# Editing a helical minibinder against ribosomal protein bL21

The surface this binder covered was a stretch of β-strands and neighbouring loops, with hydrophobic side chains bordered by polar and charged ones. It belongs to bL21, a protein of the bacterial large ribosomal subunit. All structures and outcomes here were computed, so experiments might show different effects on binding.

Target sequence: MFAIVQAGGRQEKVVPGTVIVVDRIDAEPGSEYTFDRVLLIEQADGAVVTGAPFVKGATVTGVIEKQTQAKKIRVFKTKRRKHFKKAQGHRTQQTRVKVTAING

Starting design: DDREEELIFEFAELFYNVVEALERAAENGNKREMEALLEEAERRFREIAERSGSEKLEKVAAKMLKSLREIYERYYRR

Predicted starting complex, target first:
Amino acid sequence: MFAIVQAGGRQEKVVPGTVIVVDRIDAEPGSEYTFDRVLLIEQADGAVVTGAPFVKGATVTGVIEKQTQAKKIRVFKTKRRKHFKKAQGHRTQQTRVKVTAING
Amino acid sequence: DDREEELIFEFAELFYNVVEALERAAENGNKREMEALLEEAERRFREIAERSGSEKLEKVAAKMLKSLREIYERYYRR
């Protein structure tokens, strides 16, 4: 059994136990979070349910594990390229969410 | 198997991209673009499903195309 959810600008295939990294959610680690943009679910018997565009009544629940930042972009300032934009520790804030259940 | 799941993921990506494009075209009142999007989507889903050789993928493609047409009509008719 798995689901495909729309998480921000990306689709993610998930099963219970999958960790999804999404744009920051202002909530404490341990908080429950619900994804309601479920595009598709494959049932345990192999049947596939698809949405129009989201499967009505379907959700994927997870637990917030921690707040994190996208990996720091590290660029050598003396790179041999003619010009490069200096990347200054600018990090996108993200949240790791562990999927606990697929409801649908 | 892994290949079948990968193709289902590709279907989901294609499906949502077309839905987003349909929504934008509808916001712009561009009904010709909406029709073109639906025609291209139908061709792409059919190609992938047929090349897969999988009855399951044929069924998934058919379901997603039905949903896509329902979405198209919803936006087209307002």

The 78-residue binder met the target through its first and third helices. Each trial was built on the best design so far and compared with it.

## Trial 1: Lys56→Gln

Lys56→Gln, in helix 3, was predicted to be harmful. Lysine had formed a salt bridge with the target's Glu42, which neutral glutamine only grazed. Losing that charge pair probably explained the result.

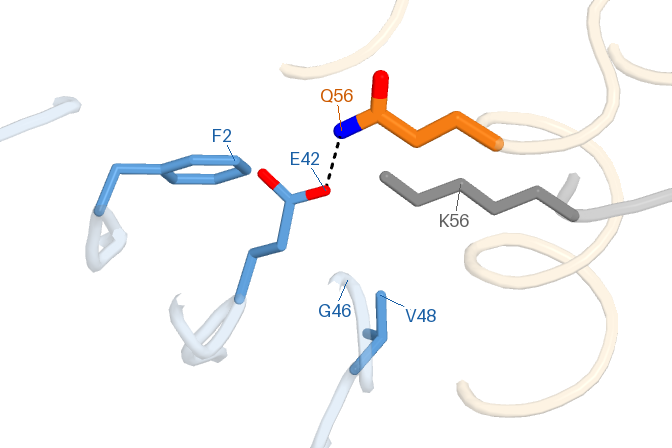
Lys56→Gln near the target's Glu42 and Val48, with the old side chain gray, the new one orange and target residues blue. Dashes in these pictures mark polar contacts in a single prediction; only those that persist from model to model count as bonds in the text.

## Trial 2: Glu5→Arg, Glu13→Leu and Val60→Leu

With Glu5→Arg, Glu13→Leu and Val60→Leu, the design was expected to be a weaker binder. Arg5 still touched the target's Phe2 but gave up the salt bridge to its Lys13, although the binder's Glu6 picked that up. Leu13 and Leu60 kept their target partners, Gln11 and Val48. The charge reversal was a plausible cause, but it was never tested alone.

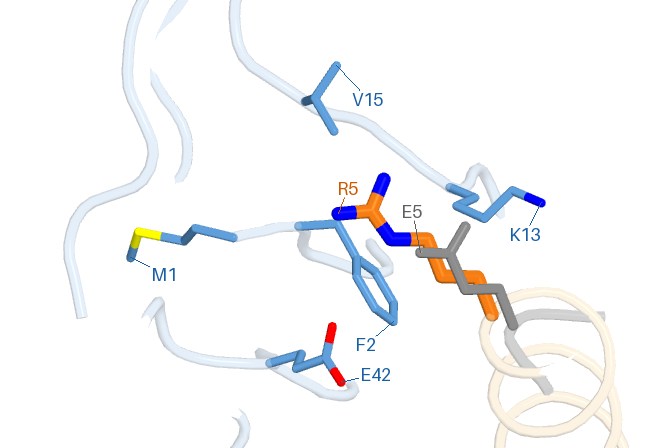
Glu5→Arg beside the target's Phe2, Lys13 and Glu42.

## Trial 3: Ile8→Leu

Ile8→Leu, in helix 1, was predicted to be helpful and was carried forward. Leucine kept isoleucine's contacts with the target's Phe2 and Leu40 and also reached Val48, while the binder's Ala12 settled against the target's Leu39 and Leu40. Leucine branches farther from the backbone and favors helices, which may have improved the fit enough to outweigh some contacts lost by helix 3.

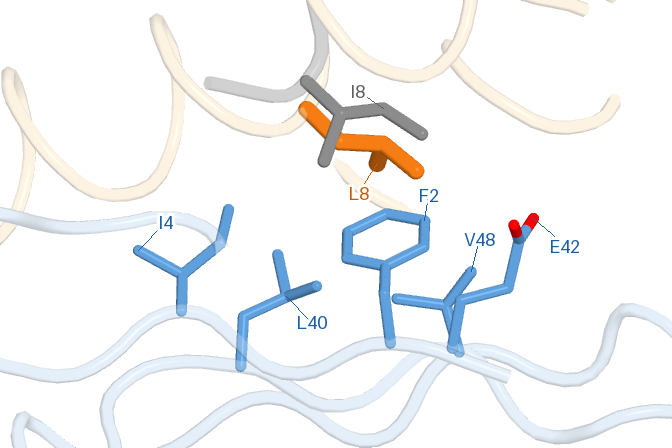
Ile8→Leu among the target's Phe2, Leu40 and Val48.

## Trial 4: Ala36→Arg

Ala36→Arg was predicted to be harmless but no help, and was not kept. This position lay in helix 2, where neither side chain made lasting contact with the target.

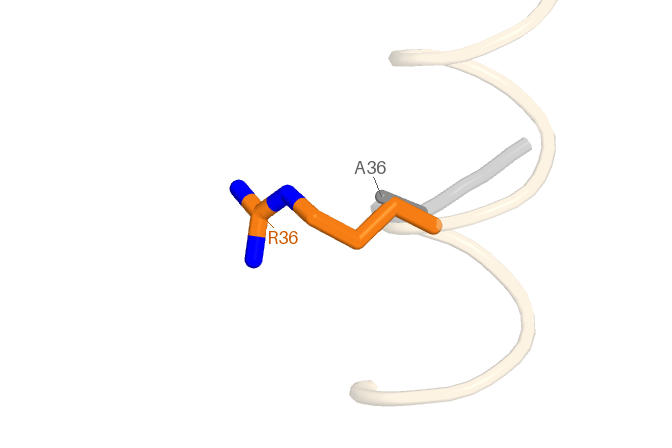
Ala36→Arg, with no target residue close enough to draw.

## Trial 5: Phe15→Met

Predicted binding stayed about the same with Phe15→Met, so phenylalanine remained. Its ring in helix 1 had rested on the target's Ala52 and Pro53, whereas methionine touched only Pro53. A flexible hydrophobic chain apparently served as well as an aromatic one.

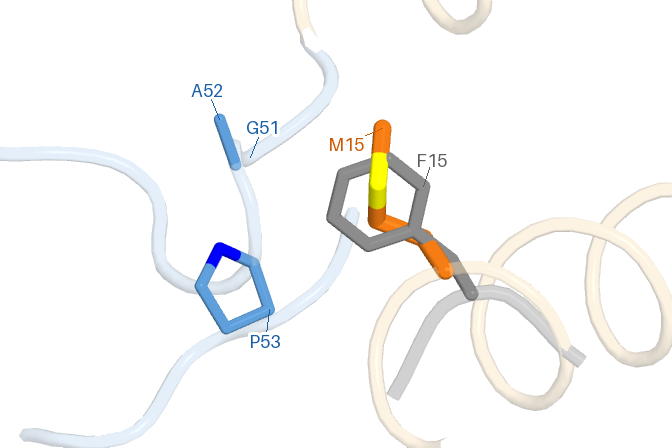
Phe15→Met next to the target's Ala52 and Pro53.

## Trial 6: Glu4→Gln

Glu4→Gln was predicted to be neutral and was set aside. The amide removed a negative charge close to the target's Glu42 and formed no steady contact of its own. That repulsion, early in helix 1, seemed to cost little.

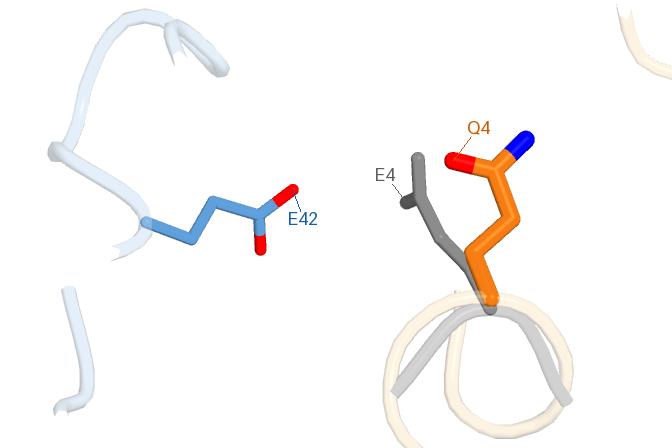
Glu4→Gln near the target's Glu42.

## Trial 7: Glu13→Val, Phe15→Met and Val19→Met

Together, Glu13→Val, Phe15→Met and Val19→Met gave what was expected to be a stronger binder, and all were adopted. Val13 replaced a charged group against the target's Gln11, and Met15 held phenylalanine's contacts with Ala52 and Pro53. The longer Met19 reached the target's Ala52 as well as Pro53, perhaps covering that nonpolar loop better. Since Met15 alone had changed little, the gain probably involved position 13, position 19 or the combination.

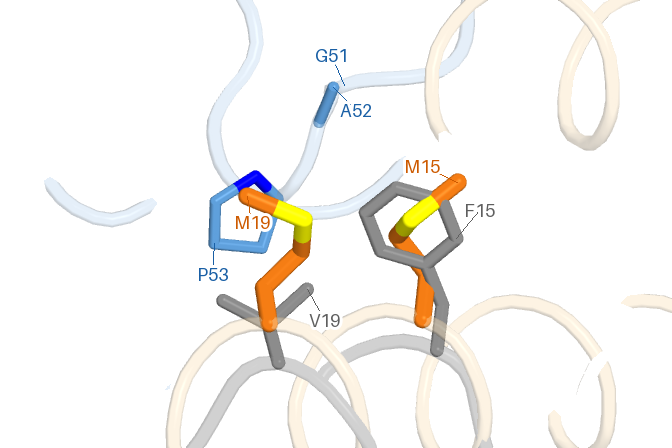
Phe15→Met and Val19→Met by the target's Gly51, Ala52 and Pro53.

## Trial 8: Leu57→Ile

Swapping isomers with Leu57→Ile was predicted to be harmless, without a benefit to justify keeping it. Neither version of this helix 3 residue engaged the target steadily.

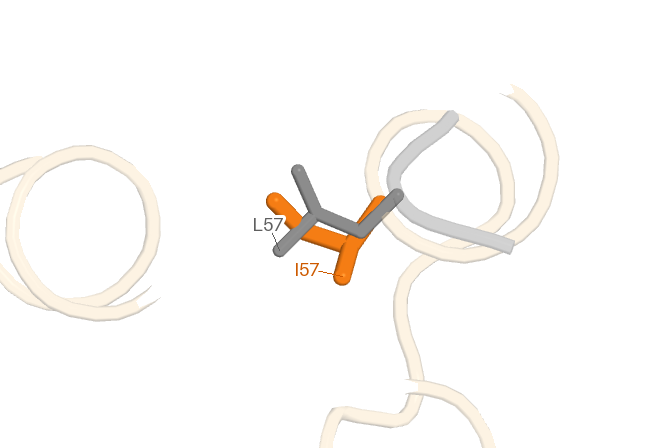
Leu57→Ile, with no target residue near enough to show.

## Trial 9: Glu4→Lys, Met15→Lys and Met64→Leu

The combination of Glu4→Lys, Met15→Lys and Met64→Leu was predicted to be harmful. Lys4 formed a salt bridge with the target's Glu42, but the binder's Lys56 lost its own. Lys15 hydrogen-bonded to the target's Thr50 and the backbone of Leu39, Gly51 and Pro53, while Leu64 lost methionine's contact with Thr50.

The new polar bonds may not have repaid the cost of taking a lysine out of water at a nonpolar site, though any of the edits could have contributed.

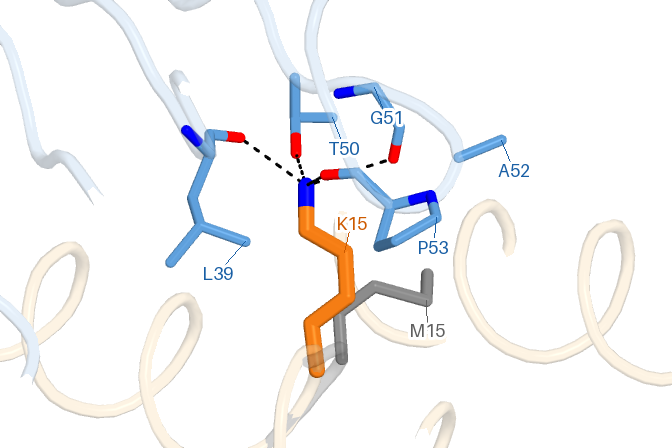
Met15→Lys among the target's Leu39, Thr50, Gly51 and Pro53.

## Trial 10: Phe9→Tyr

Phe9→Tyr, in helix 1, left expected binding essentially unchanged and was dropped. Phenylalanine had lain across the target's Ile4, Gln11, Glu12 and Lys13. Tyrosine kept Ile4 and Gln11 and traded the rest for a hydrogen bond to the Gln11 backbone, apparently an even exchange.

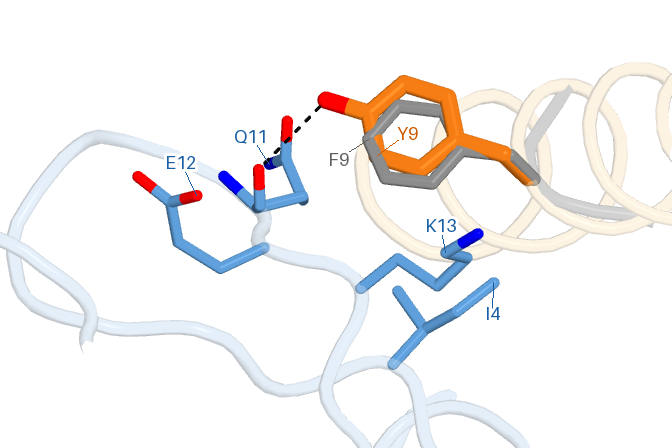
Phe9→Tyr against the target's Ile4, Gln11, Glu12 and Lys13.

## Trial 11: Val13→Ile, Tyr16→Phe and Lys63→Glu

A weaker binder was expected from Val13→Ile, Tyr16→Phe and Lys63→Glu. Ile13 still met the target's Gln11. Phe16 retained the ring contacts with the target's Gln6, Leu39, Pro53 and Phe54 but, lacking a hydroxyl, lost the hydrogen bond to Arg37. Glu63 gave up lysine's faint contact with the target's Thr50 and added negative charge near an acidic edge. The missing hydroxyl and the charge reversal were both reasonable suspects.

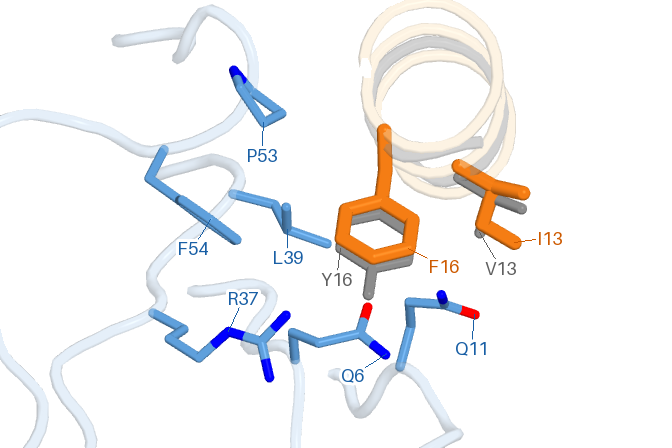
Tyr16→Phe and Val13→Ile with the target's Gln6, Gln11, Arg37 and Phe54.

## Trial 12: Asp1→Ser

Asp1→Ser was predicted to be helpful and joined the best design so far. It removed a negative charge at the binder's N-terminus, but neither residue touched the target consistently, so the contacts did not explain the gain.

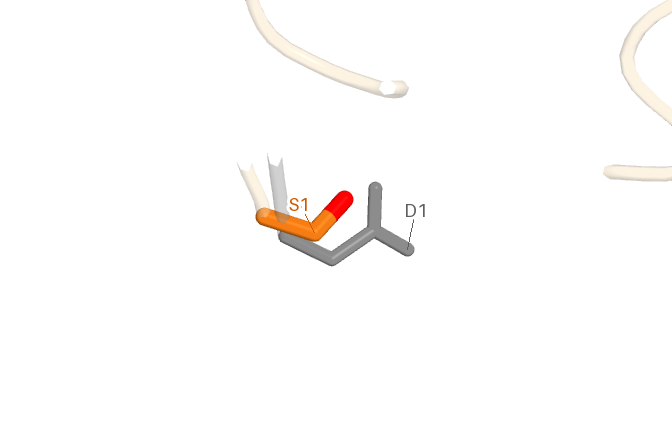
Asp1→Ser, with no target residue within drawing range.

## Trial 13: Val13→Asn, Met19→Arg and Met64→Lys

Val13→Asn, Met19→Arg and Met64→Lys were predicted to be very harmful as a group. The binder could no longer be placed reliably on the target, so no new contacts could be read. Nonpolar side chains facing the target's Gln11, Ala52, Pro53 and Thr50 had become polar or charged, probably removing too much hydrophobic surface at once.

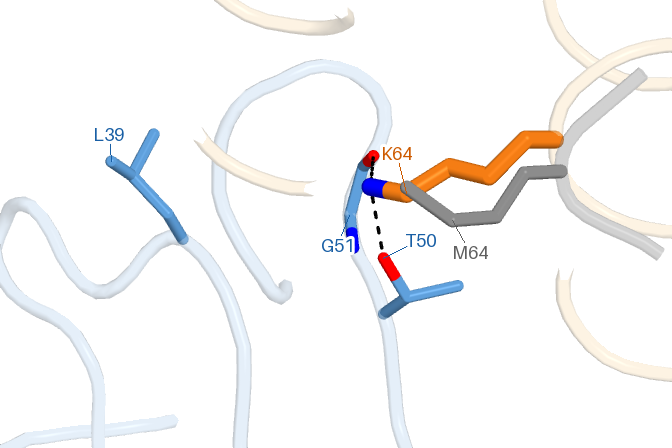
Met64→Lys with the target's Leu39, Thr50 and Gly51.

## Trial 14: Tyr75→Leu

No real change in binding was predicted for Tyr75→Leu, and tyrosine stayed. Near the end of helix 3, neither residue had a steady partner on the target.

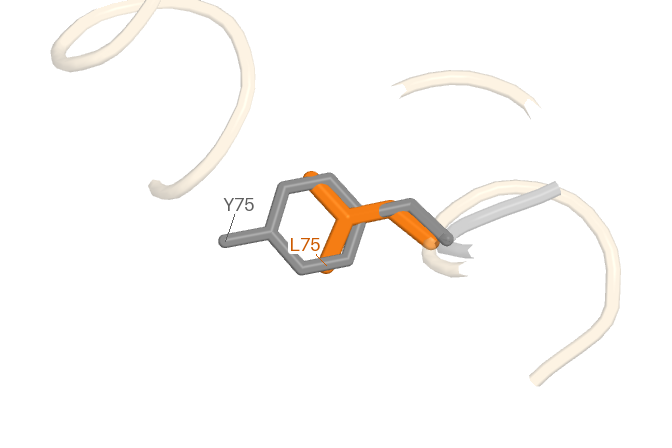
Tyr75→Leu, with no target residue close enough to appear.

## Trial 15: Glu20→Met

Glu20→Met, in helix 1, was predicted to be harmless but offered no advantage, and was not retained. Glutamate had made no stable target contact, and methionine only brushed the target's Pro53, probably too lightly to matter.

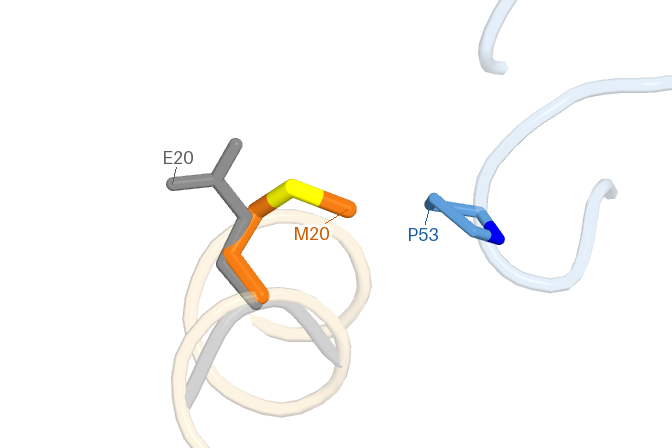
Glu20→Met near the target's Pro53.

## Trial 16: Glu4→Tyr, Phe9→Gly and Met64→Gln

After Glu4→Tyr, Phe9→Gly and Met64→Gln, the design was expected to be a much weaker binder. Tyr4 hydrogen-bonded to the target's Glu42, and Gln64 still touched its Thr50. Gly9, however, kept only a trace of contact with the target's Ile4. Removing the ring, and putting helix-destabilizing glycine in its place, was the likeliest cause, although this was not isolated.

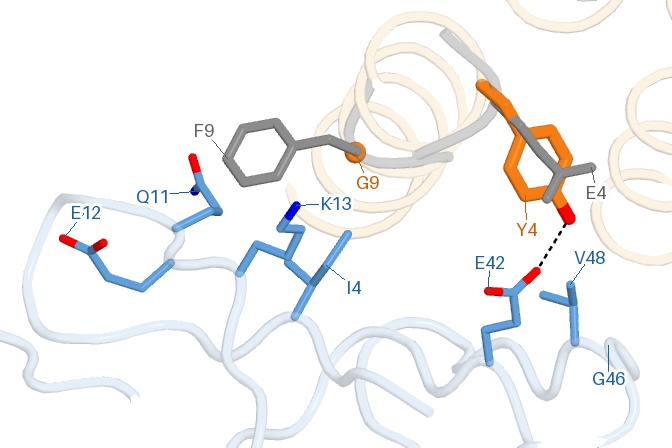
Phe9→Gly and Glu4→Tyr with the target's Ile4, Gln11, Lys13 and Glu42.

## The final design

The best design overall came from trial 12 and carried Asp1→Ser, Ile8→Leu, Glu13→Val, Phe15→Met and Val19→Met. It had a confidently modelled interface and was expected to be a much stronger binder than the start.

Final sequence: SDREEELLFEFAVLMYNVMEALERAAENGNKREMEALLEEAERRFREIAERSGSEKLEKVAAKMLKSLREIYERYYRR

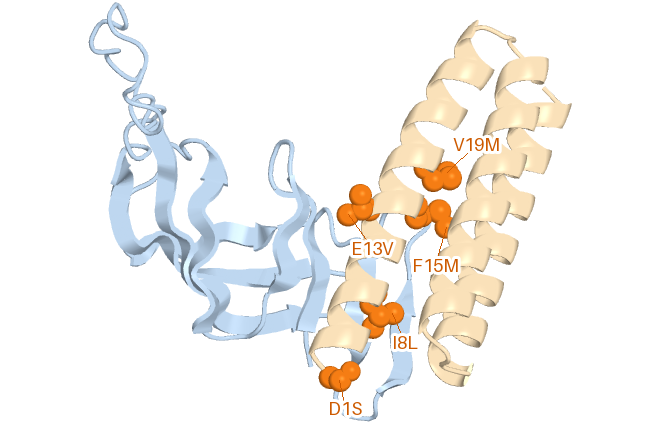
The whole final complex, with the target pale blue, the binder pale orange and the side chains that differ from the start as orange spheres.

## What this target wants from a binder

The predictions favored a mostly hydrophobic face on helix 1. Leucine suited position 8, against the target's Phe2, Leu40 and Val48, with small Ala12 fitting beside it and an aromatic ring at position 9 over the target's Ile4. Methionine or phenylalanine served at position 15, and Met19 joined it at the target's Ala52 and Pro53. Val13 faced the target's Gln11, while Tyr16 combined ring packing with a hydrogen bond to its Arg37.

On helix 3, the favored design placed Val60 and Met64 against the target's Val48 and Thr50. Salt bridges linked the binder's Lys56 to the target's Glu42 and the binder's Glu5 to the target's Lys13, with only the former tested alone.

The predictions argued against neutralizing Lys56. Less certainly, because the edits came in groups, they also disfavored glycine at position 9, charges at 15, 19 or 64, charge reversals at 5 or 63, and loss of the Tyr16 hydroxyl. Extra polar bonds did not by themselves ensure better predicted binding.